# Changing a nanobody at its interface with ribosomal protein bL21

The surface this nanobody covers on bL21, a protein of the large ribosomal subunit, consists mostly of β-strands and an adjoining loop. It offers both exposed backbone for hydrogen bonding and nonpolar side chains for packing.

Target sequence: MYAIIKTGGKQYKVAEGDSVFVEKLDAAEGSEVTFDEVILVANGDDVKVGTPLVDGAKVTAKVEKQGKEKKVVTFKYKPKKHSHSKYGHRQPYTKVTVEKIEA

Starting nanobody: QVQLQESGGGLVQAGGSLRLSCAASGSISDDTLMGWYRQAPGKQRELVAHSFKSYVTNYADSVKGRFTISRDNAKNTVYLQMNSLKPEDTAVYYCNALDFRSKYQADDYWGQGTQVTVSS

In silico complex, binder last:
Amino acid sequence: MYAIIKTGGKQYKVAEGDSVFVEKLDAAEGSEVTFDEVILVANGDDVKVGTPLVDGAKVTAKVEKQGKEKKVVTFKYKPKKHSHSKYGHRQPYTKVTVEKIEA
Amino acid sequence: QVQLQESGGGLVQAGGSLRLSCAASGSISDDTLMGWYRQAPGKQRELVAHSFKSYVTNYADSVKGRFTISRDNAKNTVYLQMNSLKPEDTAVYYCNALDFRSKYQADDYWGQGTQVTVSS
């Protein structure tokens, strides 16, 4: 059984017990979050597709970590061309563990 | 890695029909959620139809019974047959592919759109 959720403008395939890296959420590590924008729920051959969201569907997850991707740093003696560009900012993320899919 | 190109738009009188095509440059599988969306001037983009696997289709209430989505995975192409067209169907129509072959994040691809204009 899996769901497609939408959060932070992106879509993720999730199953119960999965760890998933999503766009940063405003939630404390260790807290529980609910994703109520569910595009699709598949349980074997029983598939529900939303219009655009599946009514009454939700996914509950635990927030494991708030972080950023590690910034790539090039260690050369010509730093101005390999300095961290103003666009080298790492993407913030939230790691969650999926606890329950309700559909 | 997937590029989508819509075609088949144009000007048609109310009550007429058009068939839109969406050609994909990469492979489309049964695990790809294909969709048609539309956006009229000054409005938000809205869902028109979804196709998932060979047997799942879904439609916005405003187009049910008039529009039919179909897919041909061998040709990497998705179609939207639009019948009994109304002036309110006037919009730019976008093809969308949501590919779940990636482990975590689904890959989201959009076409450039094709204009459909329905005159009264």

Residues are numbered sequentially along each chain, not by an antibody scheme. At the start, the binder's framework residue L47 and CDR2 residues H50, F52, V56 and N58 together cover target L40, V47, V49 and T51. In CDR3, L98, F100 and Q105 rest against target Q11, I4 and Y12 respectively, while Y104 and A106 form backbone hydrogen bonds with target K13 and Q11.

Each variant is built on the best design so far, called the working design, and compared with it. All structures and outcomes here are computed predictions, untested by experiment.

## N58→S

With N58→S in CDR2, the nanobody is predicted to bind more tightly. Asparagine hydrogen-bonds to the backbone of target V49 and leans on T51, whereas serine bonds to the backbone of target G50. The shorter side chain may fit this loop more comfortably. S58 enters the working design.

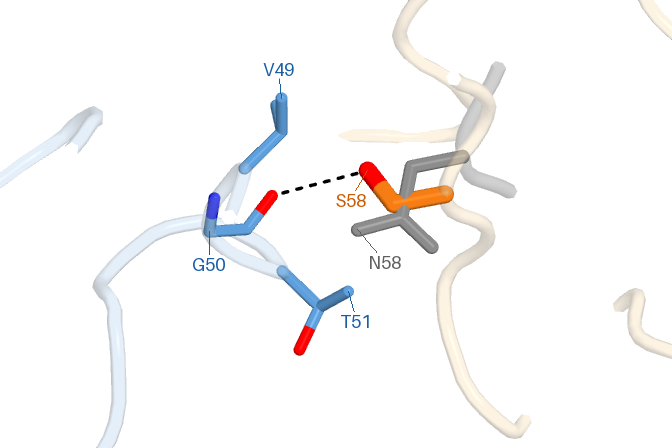
N58→S beside target V49, G50 and T51, with the old side chain gray, the new one orange and target residues blue. These views use one predicted model apiece and draw its polar contacts as dashes; the description keeps to bonds found in a majority of the models.

## F100→Y and Y104→I

The CDR3 changes F100→Y and Y104→I give a variant predicted to bind far more weakly. Beforehand, F100 contacts target Y2, I4 and K13, and Y104 lies against target V20 while pairing with the K13 backbone. The variant cannot be placed reliably on the target, so its contacts are unknown. Neither change can be blamed alone, and both are dropped.

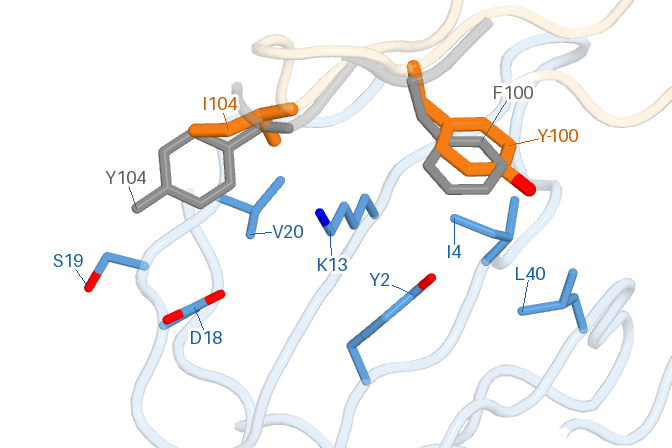
F100→Y and Y104→I, with target residues including Y2, I4, K13 and V20.

## H50→W

Weaker binding is predicted for H50→W in CDR2. Histidine touches target V49 and hydrogen-bonds to the G50 backbone. Tryptophan spreads across target I39, V49, G50 and P52 but lacks that bond, which the broader contact apparently does not repay. H50 stays.

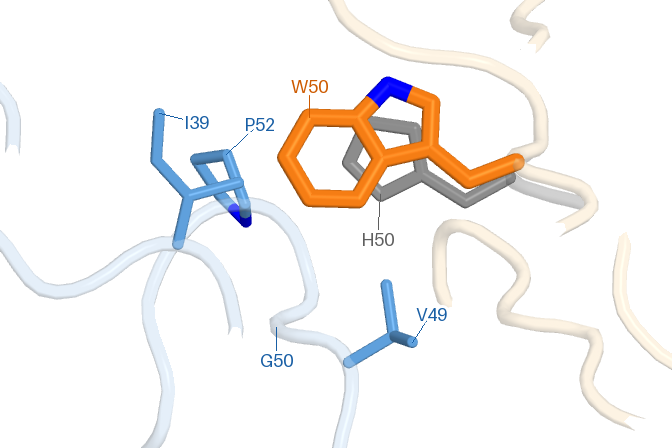
H50→W near target I39, V49, G50 and P52.

## Q105→Y

The Q105→Y variant is predicted to bind more weakly. This CDR3 glutamine lies against target K10 and Y12, while tyrosine keeps only Y12. A flexible side chain may follow the strand better than a rigid ring, and Q105 is retained.

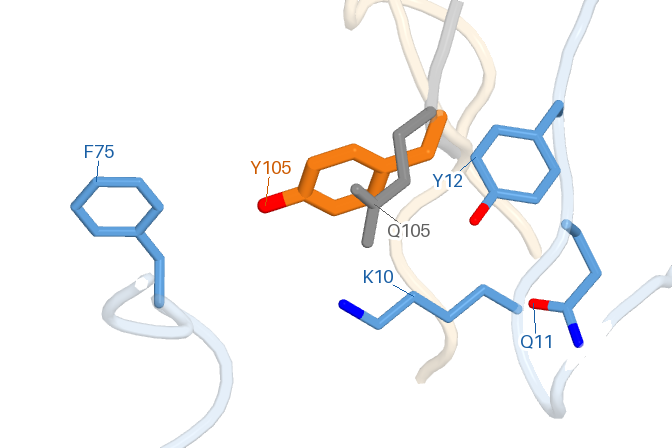
Q105→Y with target K10, Q11, Y12 and F75.

## A106→L

A106→L in CDR3 leaves predicted binding about the same. Leucine preserves alanine's contact and backbone hydrogen bond with target Q11 and also reaches I4, Y12 and K13, while binder F100 gains target L40. The added contacts bring no evident benefit, so the working design keeps alanine.

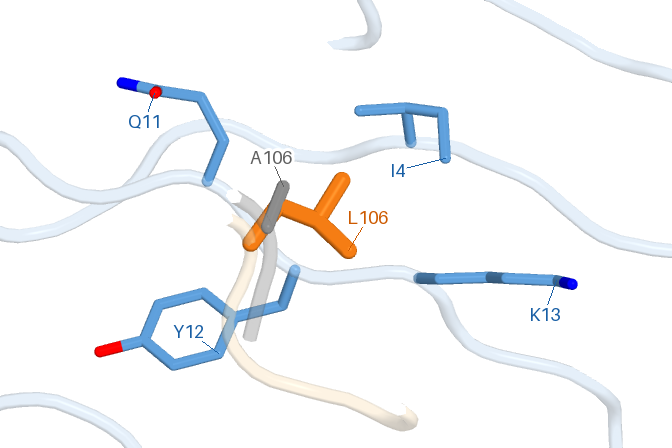
A106→L with target I4, Q11, Y12 and K13.

## S102→Y and D108→E

When S102→Y and D108→E are made together in CDR3, the nanobody is predicted to bind far more tightly. Their own contacts do not explain this: position 102 has no stable partner before or after, and either acid at 108 only grazes target Q11.

Nearby, however, binder F100 gains contact with target Q11 and Y12, and binder Y104 with Y12. The pair may help the loop settle onto the strand, though their contributions cannot be separated. Both are carried forward.

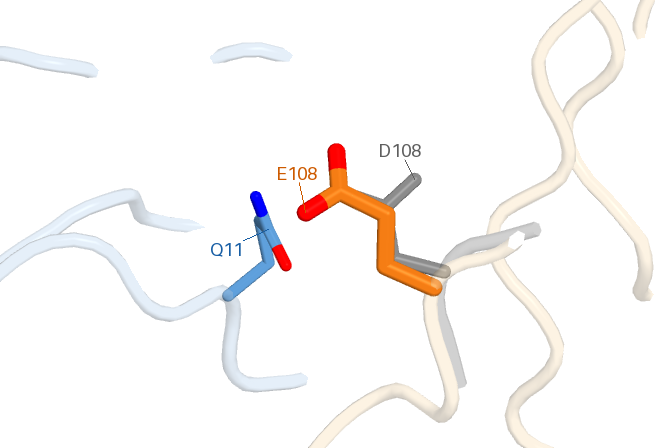
D108→E beside target Q11.

## A106→S

A106→S weakens predicted binding. The backbone hydrogen bond with target Q11 survives, but serine replaces alanine's packing against that residue with a further hydrogen bond. A hydroxyl must shed water to make such a bond, and here the cost may exceed the return. Alanine remains.

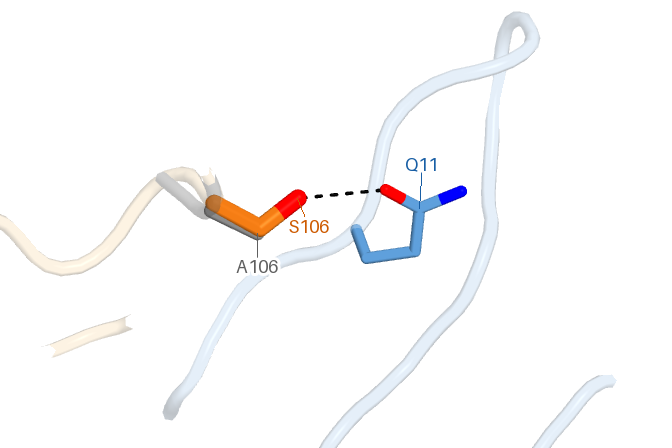
A106→S beside target Q11.

## Y104→R

With Y104→R, the design is predicted to bind about as tightly as before. Tyrosine contacts target Y12 and V20 and hydrogen-bonds to the F21 backbone. Arginine exchanges these for contact and a salt bridge with target D18, keeping the backbone bond to K13. The two arrangements seem comparable, and Y104 stays.

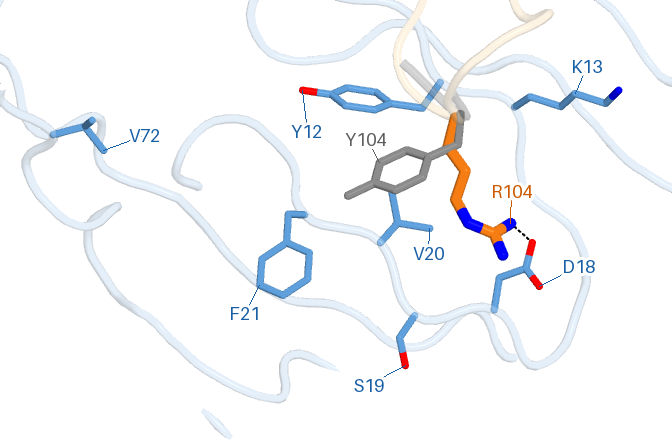
Y104→R among target residues including Y12, K13, D18, V20 and F21.

## L33→Q

The CDR1 change L33→Q yields a variant predicted to bind far more weakly, and it is discarded. Leucine only brushes target I39, L40 and V49; glutamine does likewise and also skims I4. Such light contacts hardly explain the loss. A polar amide may be poorly tolerated beside this nonpolar patch, or leucine may support the binder's own loops.

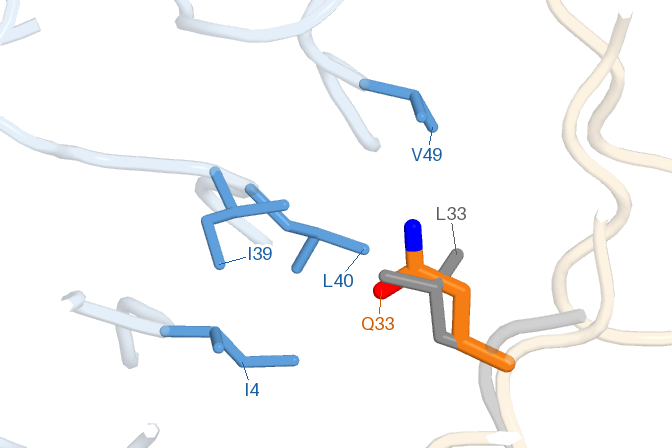
L33→Q near target I4, I39, L40 and V49.

## D31→L

Predicted binding is essentially unchanged by D31→L in CDR1. Aspartate makes glancing contact with target K13, and leucine with Y2 and K13. The position seems too peripheral for this swap to matter, and D31 is kept.

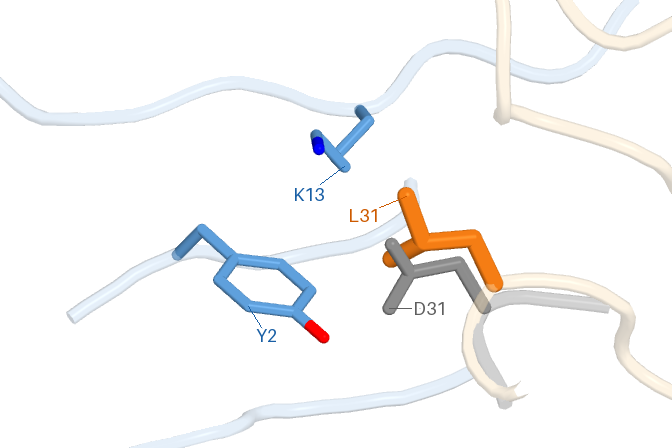
D31→L near target Y2 and K13.

## F100→V and Y102→D

Combining F100→V with Y102→D makes predicted binding far weaker. Phenylalanine spans target I4, Q11, Y12 and K13, whereas valine rests only on I4, with a backbone hydrogen bond to K13. Position 102, previously without a stable partner, now just reaches target K13. Binder Y104 also loses its contact with target Y12 and its bond to F21.

Removing the ring at 100 may loosen the loop, but the aspartate could also be responsible. Neither change is adopted.

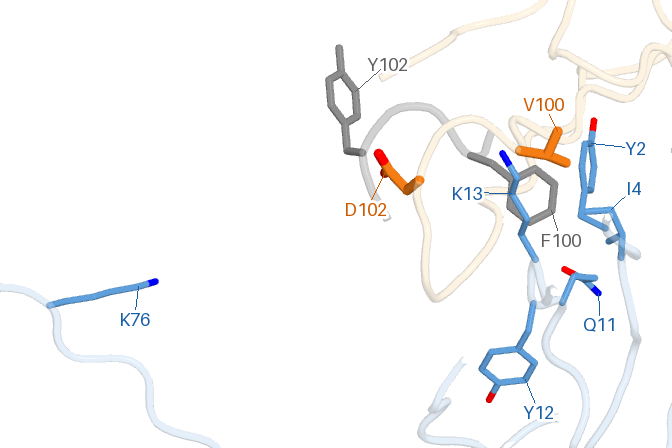
F100→V and Y102→D, with target residues including I4, Q11, Y12 and K13.

## L33→N

The L33→N variant is predicted to bind far more weakly. No dependable model of the complex emerges, so there is nothing to compare with leucine's light contacts to target I39, L40 and V49. Together with the glutamine result, this suggests that polar amides suit position 33 poorly. Leucine stays.

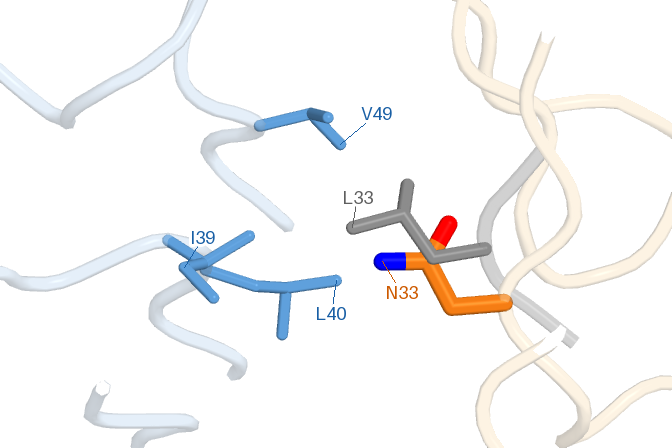
L33→N with target I39, L40 and V49.

## K103→S

After K103→S in CDR3, the nanobody is predicted to bind more tightly. Neither side chain holds a lasting contact with the target, so the interface gives no direct explanation. An effect on the loop's preferred shape is one possibility. S103 joins the working design.

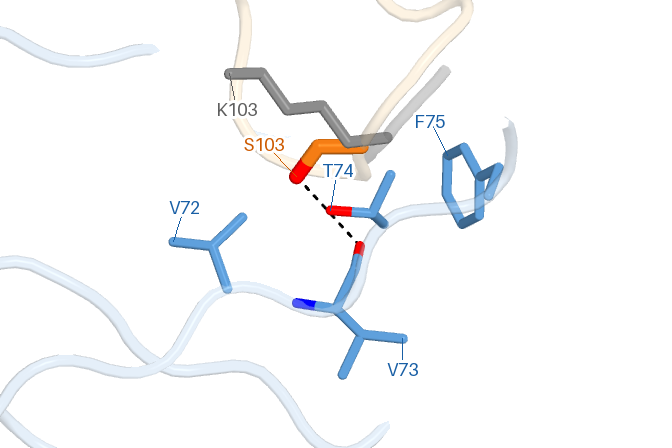
K103→S with target V72, V73, T74 and F75.

## F100→S and D107→Y

A variant carrying F100→S and D107→Y is predicted to bind far more weakly. Serine retains target K13 but gives up I4, Q11 and Y12, and position 107 has no persistent contact in either form. Binder L98 picks up target I4 and I39, while binder S58 loses contact with V49 and Y104 its bond to the target's F21 backbone.

The missing ring is a plausible cause, although this pair does not isolate it. Both changes are set aside.

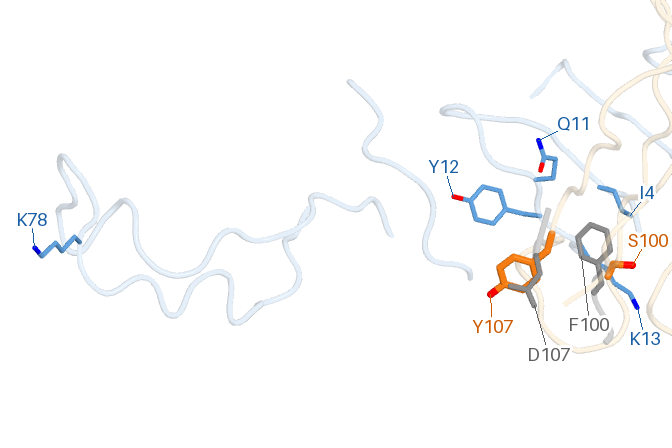
F100→S and D107→Y with target I4, Q11, Y12, K13 and K78.

## S103→R

S103→R makes little difference to predicted binding, and serine is retained. Neither residue engages the target consistently. Because arginine restores a positive charge without clear penalty, the earlier gain from replacing lysine is unlikely to reflect charge alone.

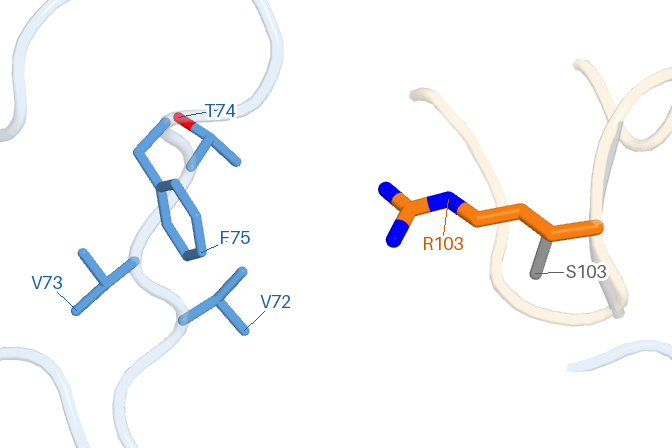
S103→R with target V72, V73, T74 and F75.

## D31→H

The D31→H variant is predicted to bind about as well as the working design. Histidine, like aspartate, merely skims target K13, consistent with a position at the rim of the interface. D31 remains.

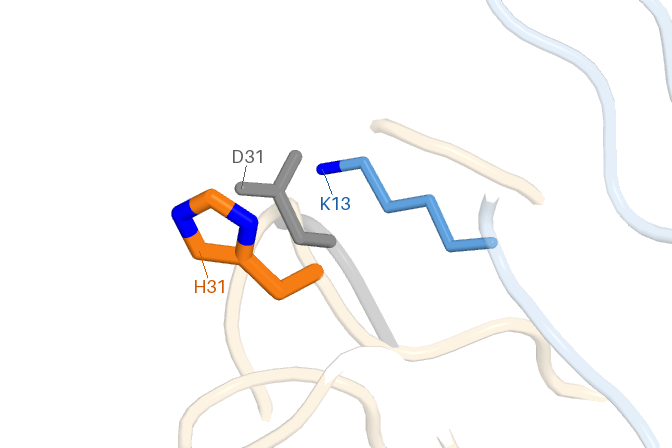
D31→H near target K13.

## D31→L and A106→L

With both D31→L and A106→L, the nanobody is predicted to bind more weakly. Position 31 loses its faint contact with target K13. L106 keeps the interactions with target Q11 and adds I4, Y12 and K13, but binder F100 loses Q11 and Y12 while gaining Y2.

The leucine at 106 may compete with F100 for the same surface. Each change was neutral alone in an earlier working design, so either their combination or the altered background could matter. Neither is kept.

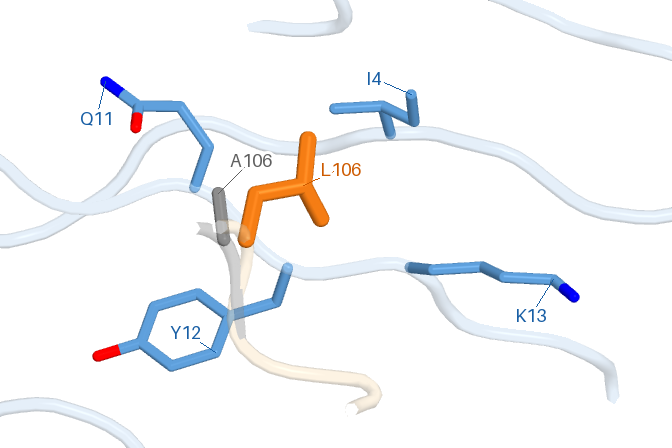
A106→L with target I4, Q11, Y12 and K13.

## The final design

The best design carries N58→S, S102→Y, K103→S and D108→E. It is predicted to bind far more tightly than the starting nanobody, and its interface is modelled with confidence.

Final sequence: QVQLQESGGGLVQAGGSLRLSCAASGSISDDTLMGWYRQAPGKQRELVAHSFKSYVTSYADSVKGRFTISRDNAKNTVYLQMNSLKPEDTAVYYCNALDFRYSYQADEYWGQGTQVTVSS

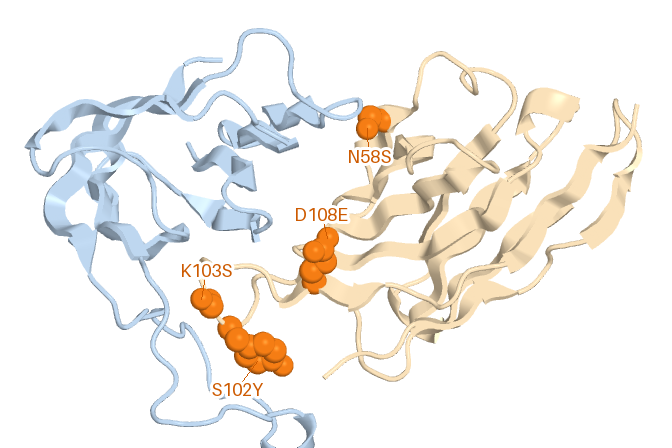
The final complex, with the target pale blue, the binder pale orange and side chains that differ from the start as orange spheres.

## What bL21 wants from a binder

The predictions favor a CDR3 whose backbone pairs with target K13 and Q11 through binder positions 104 and 106. Around these bonds, they favor phenylalanine at 100, glutamine at 105 and a small, nonpolar alanine at 106, with either tyrosine or arginine at 104. Y102 and E108 as a pair, and serine or arginine at 103, appear to help indirectly.

At target V49 and G50, the preferred binder residues are the compact hydrogen-bond donors H50 and S58. Binder L47, F52 and V56 supply nonpolar contact around them, although they were never varied.

The predictions argue against polar amides at binder position 33, tryptophan at 50, tyrosine at 105, serine at 106, and leucines at 31 and 106 together. Every variant replacing F100 also fares far worse, though each carries a second change. On this surface, extra contact alone does not ensure tighter predicted binding.